# A minibinder interface on an LprI-like protein

A helical tyrosine, with aspartates close by in the sequence, marks the binding site on this target, a lysozyme inhibitor LprI-like N-terminal domain-containing protein. A 64-residue minibinder meets the site mainly through its first and third helices.

Target sequence: MKTAILTAAMVLAMPAFAFSQDKCYDDAKDQAALNECADAAFKKSDMKLNELYKQIEARLNDDADAKKLLIQAQRDWVKFRDAECSFQTAEAAGGSMMPMLVAQCMDSLAQARVKDFEGYLNCEEGDMSCPVPAAN

Starting binder: QSQLLKDIAREIFAQLERSAQEKGQEEDIEAARSMLANVDKMSGTELEEAIGEAVYRMRQLRLM

Predicted structure:
Amino acid sequence: MKTAILTAAMVLAMPAFAFSQDKCYDDAKDQAALNECADAAFKKSDMKLNELYKQIEARLNDDADAKKLLIQAQRDWVKFRDAECSFQTAEAAGGSMMPMLVAQCMDSLAQARVKDFEGYLNCEEGDMSCPVPAAN
Amino acid sequence: QSQLLKDIAREIFAQLERSAQEKGQEEDIEAARSMLANVDKMSGTELEEAIGEAVYRMRQLRLM
Repeated sequence: MKTAILTAAMVLAMPAFAFSQDKCYDDAKDQAALNECADAAFKKSDMKLNELYKQIEARLNDDADAKKLLIQAQRDWVKFRDAECSFQTAEAAGGSMMPMLVAQCMDSLAQARVKDFEGYLNCEEGDMSCPVPAAN
Repeated sequence: QSQLLKDIAREIFAQLERSAQEKGQEEDIEAARSMLANVDKMSGTELEEAIGEAVYRMRQLRLM
């Protein structure tokens, strides 16, 4: 019976091998470094979103009309993201903190969109609201 | 261990409290006070999320 040993090993290995966004913020010495931390977080969520987009696009290869709708929806979402985050952070315009606040806003919206796309890729059987067919 | 993000967060959360008080918005006052009470316990990721929430709330207050 070695279940407790395996559990303990997995717990110990996890903290030792992870670099975290928390460490980026903890090590930051000035506003420029904080801005870089927030930018890195957004780039990570944006990269995940782009990976999921490609998976959805591939499932729509046989449905050109749905693919066009996906493309338009994502283009409009990017425009919304940029406009909304400019709007939300308008009071910080021209300040050294603005890049951090904009990136944090964009990361928040990107993470929400990732959850939407994960849902589309993993619809329950019979879900009439699902825009994406099951994987082959 | 950097205190920089925590110091920035305190200033932002204090701004939220003041803005909420000026508009008489009790939910936003309570949110700001909770953020201020917890700032020293938050990780950098938690602070990032709380800063984003505070900025969003301040923007909504301005629309009132």

All structures and binding changes here are computed predictions, not laboratory measurements. Each design mutates the baseline, meaning the best binder so far, and is compared with it.

## Helix 3 along the target's helices

Glu48Met replaces a binder glutamate that lies against target Tyr25 and Gln104, close to Asp107. This mutation is expected to strengthen the complex greatly, and it enters the baseline. Methionine keeps the Tyr25 and Gln104 contacts and adds target Met100. The gain probably comes from fitting a flexible, nonpolar chain among these residues while removing a negative charge near Asp107.

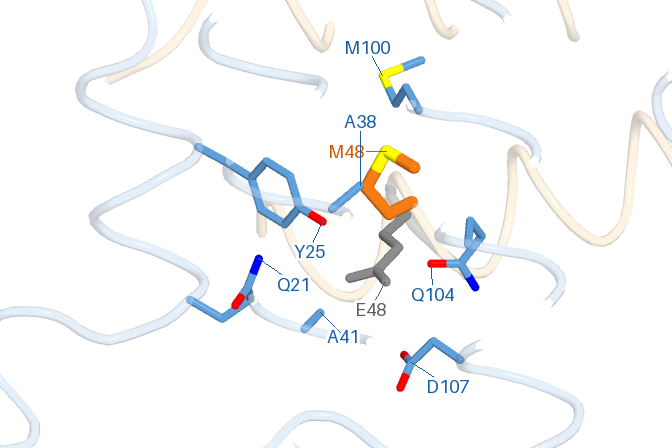
Glu48Met, with the old side chain in gray, the new one in orange, and target residues including Tyr25, Met100, Gln104 and Asp107 in blue. Throughout, dashed lines are the polar contacts of just the one model drawn; only those that persist from model to model count as bonds in the text.

Arg59Pro changes an arginine that rests on target Phe87 and Gln88, hydrogen-bonds to the Phe87 backbone and forms a salt bridge with Glu91. Predicted affinity after this mutation is reduced, so the baseline stands. Proline only grazes Gln88 and Glu91, and binder Arg62 and Leu63 lose their packing against target Glu91 and Phe87. Lacking a backbone NH, proline likely distorts the end of the helix.

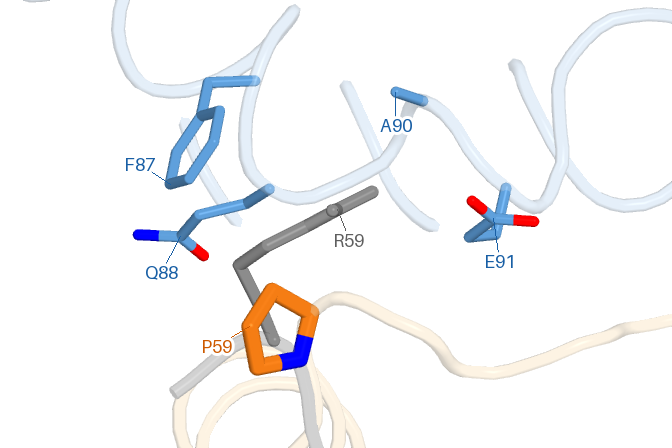
Arg59Pro beside target Phe87, Gln88 and Glu91.

## The N-terminus, helix 1 and helix 3

Ile8Phe and Leu63Met come together, at a helix 1 isoleucine touching target Met97 and a helix 3 leucine touching target Phe87. With this pair on the binder, modelled binding is far down against the baseline, and neither is kept. Both new side chains retain their partners, but binder Val55 loses target Leu101, and binder Arg59 loses its hydrogen bond and salt bridge. The bulkier phenylalanine may shift how the binder sits, though the two mutations cannot be separated.

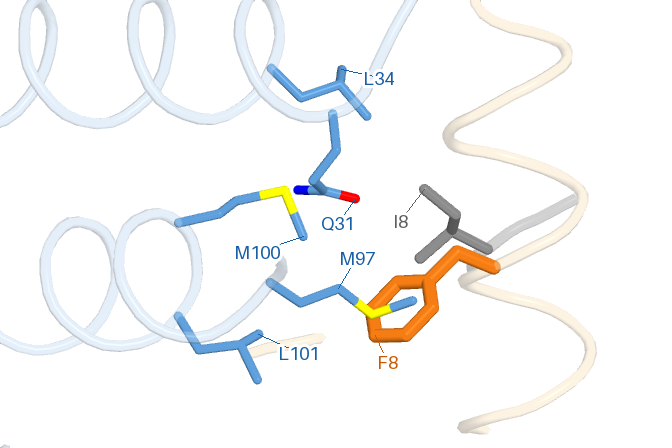
Ile8Phe near target Leu34, Met97, Met100 and Leu101.

Gln1Asn alters a terminal residue that just brushes target Asp26, while Met48Glu replaces the methionine against target Tyr25, Met100 and Gln104. The pair is expected to weaken the complex greatly and is dropped. Asn1 makes backbone hydrogen bonds with target Asp26 and Ala28, but Glu48 loses Met100 and again sits near Asp107. Position 48 is the likely cause, since this reverses the earlier gain.

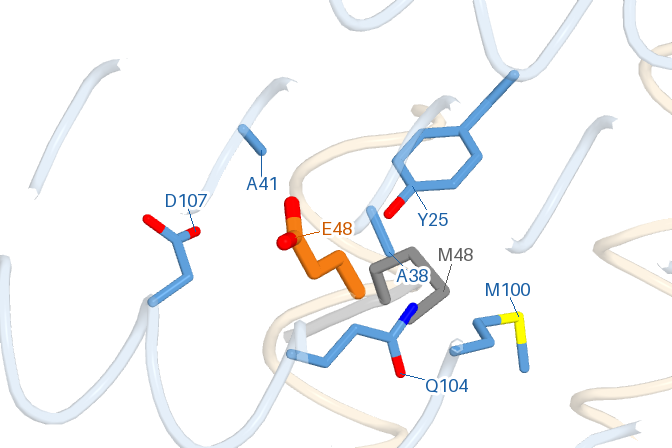
Met48Glu among target Tyr25, Met100, Gln104 and Asp107.

Glu26Pro, at a binder helix 2 position with no lasting target contact, is paired with Tyr56Lys, at a helix 3 tyrosine lying on target Gln88. Predicted affinity is about unchanged, and the baseline stays. Pro26 remains off the interface and Lys56 still meets Gln88, suggesting that this contact does not need an aromatic ring.

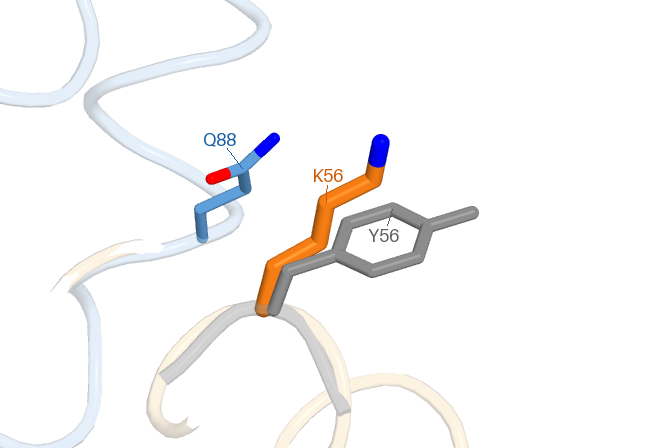
Tyr56Lys next to target Gln88.

Leu5Ser replaces a helix 1 leucine nestled against target Tyr25 and Leu34. With serine on the binder, computed binding falls far below the baseline, so leucine stays. Ser5 hardly reaches either partner. A small polar side chain probably leaves their nonpolar surface poorly covered.

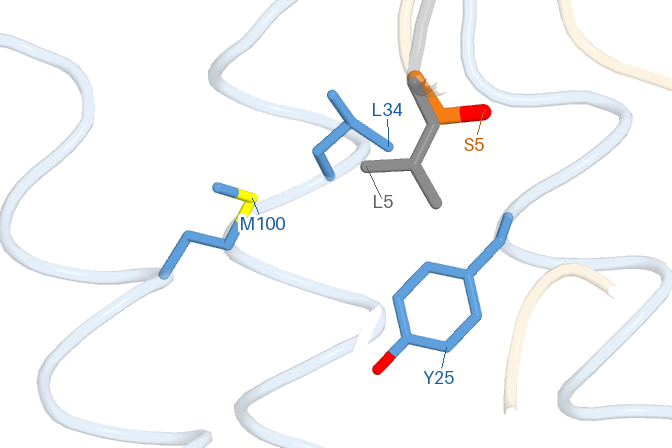
Leu5Ser with target Tyr25, Leu34 and Met100.

Tyr56Leu exchanges the ring on target Gln88 for a branched aliphatic chain. It is expected to leave the complex about as stable and is not adopted. Leucine keeps the Gln88 contact, again suggesting a tolerant position. A hydrogen bond from binder Ser43 to target Asp22 disappears at no evident cost.

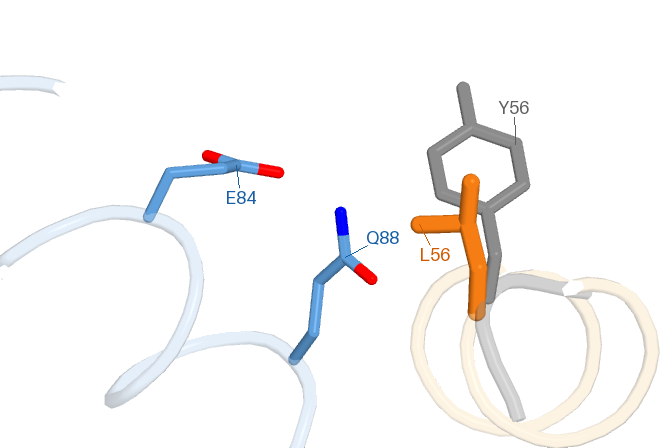
Tyr56Leu near target Glu84 and Gln88.

Leu5His puts an imidazole ring where leucine meets target Tyr25 and Leu34. Predicted affinity is reduced, and the baseline keeps leucine. Histidine reaches both partners, which may explain why it costs less than serine, but its flat, polar ring likely suits them less well than a hydrocarbon chain.

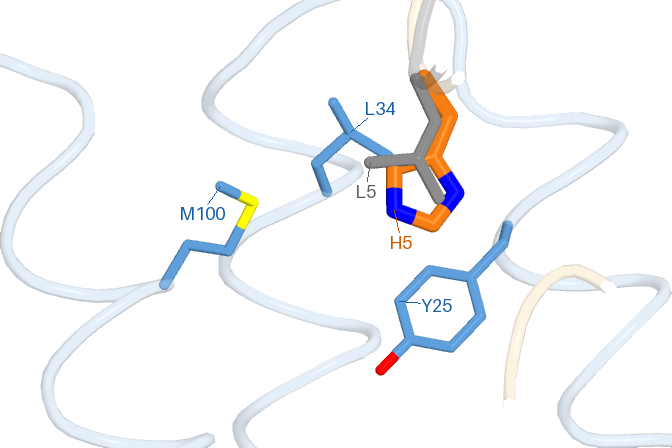
Leu5His facing target Tyr25, Leu34 and Met100.

## The ends of helix 3 and the N-terminal loop

Thr45Ser and Arg59Gly act toward opposite ends of helix 3. Thr45 hydrogen-bonds to target Asp22 through backbone and side chain, while Arg59 engages target Phe87, Gln88 and Glu91. Modelled binding is roughly flat against the baseline, and neither is carried forward. Serine, which also has a hydroxyl, preserves the Asp22 bonds, whereas glycine makes no stable contact. The arginine's interactions therefore seem dispensable, which supports backbone distortion as the problem with proline.

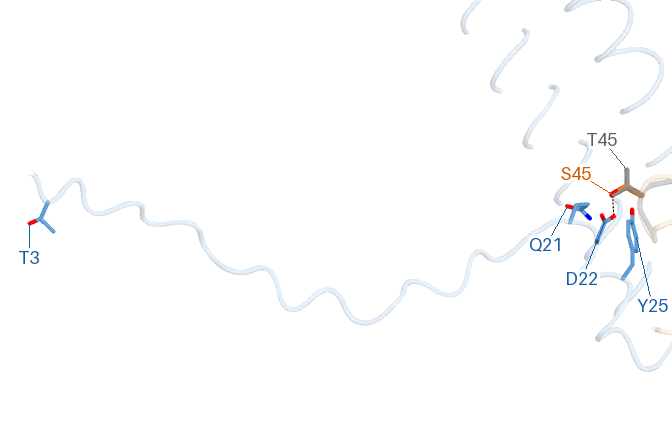
Thr45Ser beside target Gln21, Asp22 and Tyr25.

Ser2Tyr and Leu63Trp enlarge residues near the binder's termini. Ser2 touches target Asp26 and hydrogen-bonds to the Tyr25 backbone, and Leu63 leans on target Phe87. The pair is expected to make little difference to the complex and is not kept. Tyr2 spreads over target Asp22, Tyr25 and Asp26 and bonds to Asp26 through its backbone, Trp63 stays on Phe87, and binder Ser43 loses its bond to Asp22. Extra bulk at these edges apparently adds little.

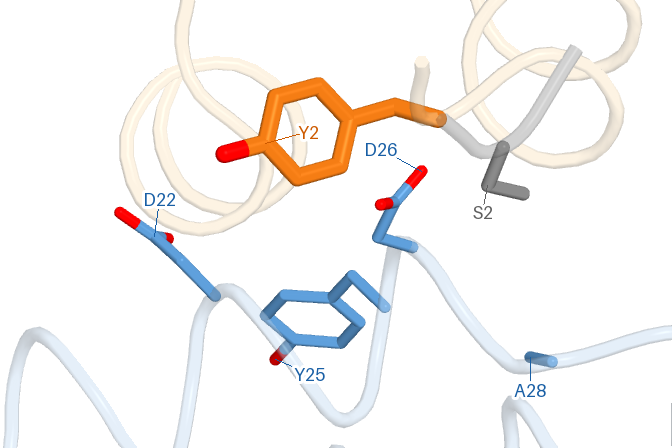
Ser2Tyr with target Asp22, Tyr25, Asp26 and Ala28.

Glu46Met replaces a helix 3 glutamate that has no persistent target partner. Predicted affinity is essentially unchanged, and the baseline holds. Methionine finds no partner either, so the swap that helps at position 48 seems to depend on its local surroundings.

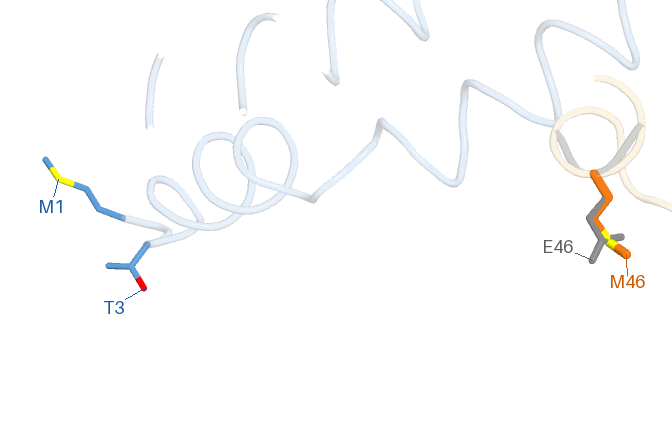
Glu46Met shown with target Met1 and Thr3.

Gln1Ala and Arg59Ala shorten the glutamine skimming target Asp26 and the arginine on target Phe87, Gln88 and Glu91. With both on the binder, computed binding is up, and this design becomes the baseline. Ala1 bonds to Asp26 through its backbone, and Ala59 touches only Gln88. Binder Ser2 gains a backbone-to-backbone bond with target Tyr25, and binder Val55 now reaches Gln88. Small, helix-favoring alanine may let helix 3 settle closer, but neither mutation can be credited alone.

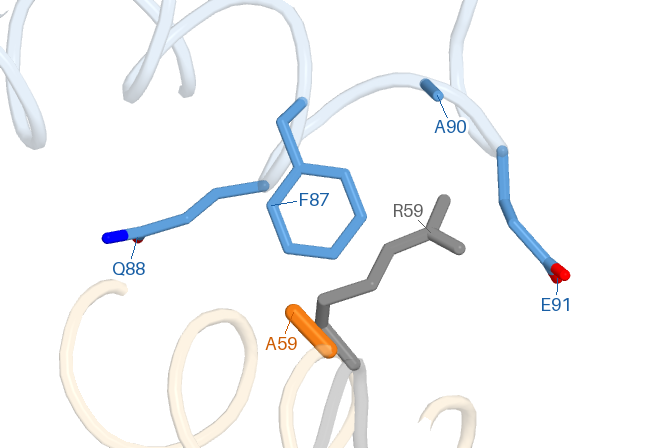
Arg59Ala beside target Phe87, Gln88 and Glu91.

## Around target Tyr25 and Gln88

Met48Glu, now alone, replaces the methionine contacting target Tyr25, Met100 and Gln104. It is expected to weaken the complex, so methionine stays. Glutamate touches Tyr25 and Met100 but loses Gln104, while binder Ala59 picks up target Phe87. No close approach to target Asp107 appears here, suggesting that a charge in this largely nonpolar spot is costly in itself.

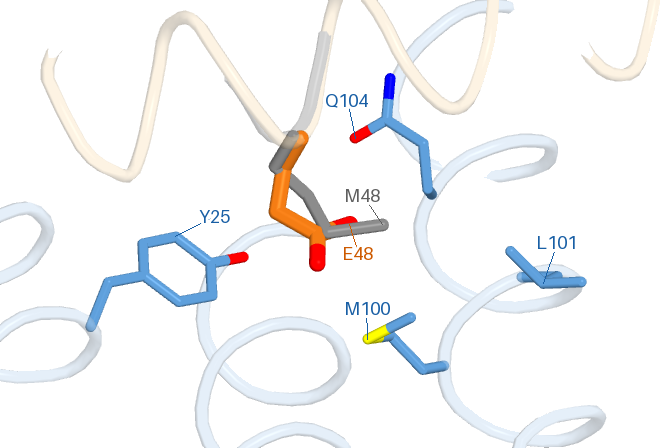
Met48Glu among target Tyr25, Met100, Leu101 and Gln104.

Tyr56Gln swaps the ring resting on target Gln88 for an amide. Predicted affinity is about the same, and tyrosine remains. Glutamine keeps the contact, and binder Ala59 again gains target Phe87. Gln88 seems to accept neighbors of quite different chemistry.

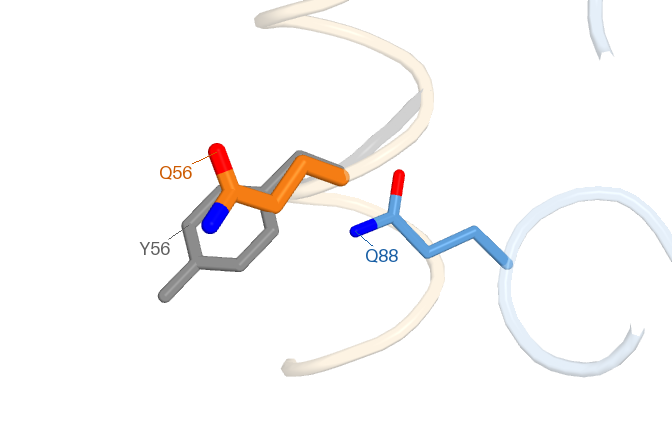
Tyr56Gln next to target Gln88.

Met48Tyr places an aromatic ring where methionine meets target Tyr25, Met100 and Gln104. Modelled binding is far down against the baseline, and the mutation is discarded. The new tyrosine keeps Tyr25 and Gln104, reaches target Ala38 and hydrogen-bonds to the Gln104 backbone, but loses Met100. Binder Ala59 also gains target Phe87. The added contacts do not explain the drop; the rigid ring may fit poorly where methionine can bend.

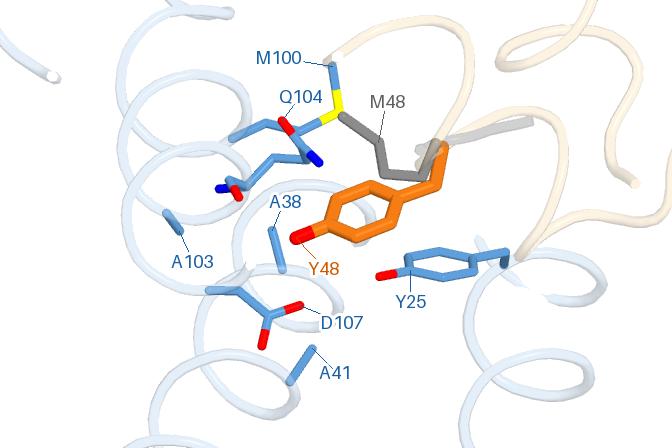
Met48Tyr with target Tyr25, Ala38, Met100 and Gln104.

Ser2Tyr, on its own, changes a serine hydrogen-bonded to the backbones of target Tyr25 and Ala28. It is expected to leave the complex's strength about unchanged and is not adopted. Tyr2 covers target Asp22, Tyr25 and Asp26 and makes a backbone bond to Asp26, while binder Ala1 loses its own. These gains and losses plausibly cancel.

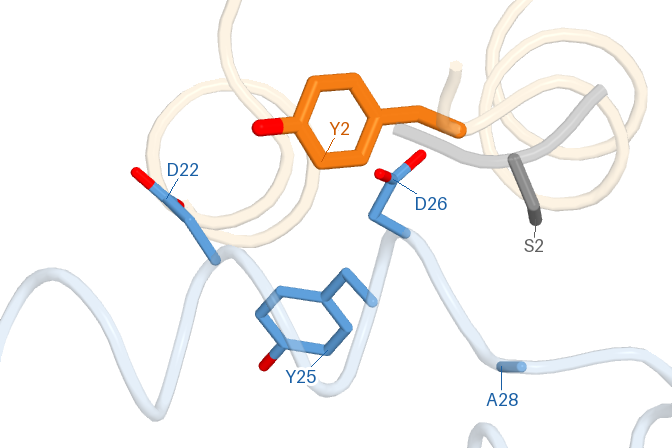
Ser2Tyr near target Asp22, Tyr25, Asp26 and Ala28.

Met48Thr substitutes a short, branched side chain for the methionine spanning target Tyr25, Met100 and Gln104. Predicted affinity is reduced, and the baseline stands. Threonine touches only Tyr25, probably because it is too short to reach the others.

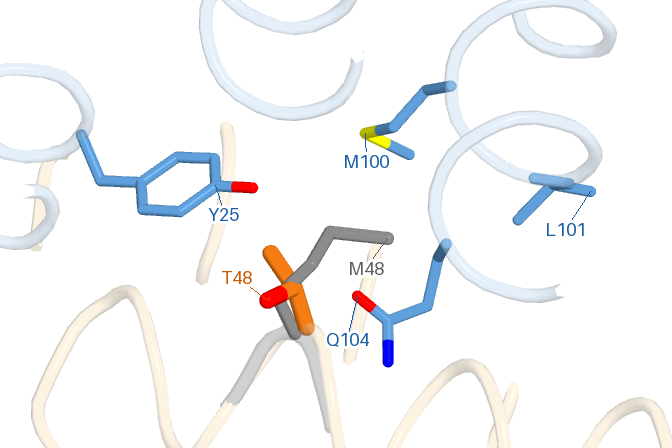
Met48Thr among target Tyr25, Met100, Leu101 and Gln104.

## The whole interface

The best design overall carries Gln1Ala, Glu48Met and Arg59Ala, and is predicted to bind far better than the starting binder, with a confidently modelled interface.

Final binder: ASQLLKDIAREIFAQLERSAQEKGQEEDIEAARSMLANVDKMSGTELMEAIGEAVYRMAQLRLM

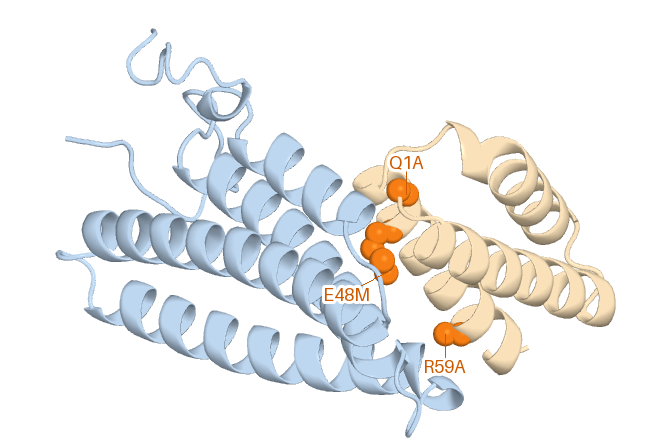
The final complex, with the target in pale blue, the binder in pale orange and side chains that differ from the start as orange spheres.

The predictions favor well-fitted nonpolar side chains around target Tyr25. Binder position 48 does best with long, flexible methionine, which also reaches target Met100 and Gln104, and position 5 with leucine, which also covers target Leu34. Binder Leu4, Ile8, Val55 and Arg62 and a hydroxyl at position 45 supply further contacts, though their individual contributions are untested. Alanines at positions 1 and 59 are favored as a pair, while positions 2, 46 and 56 tolerate the substitutions tried.

On the binder, the predictions argue against glutamate, threonine or tyrosine at 48, serine or histidine at 5, proline at 59, and the combination of Phe8 with Met63.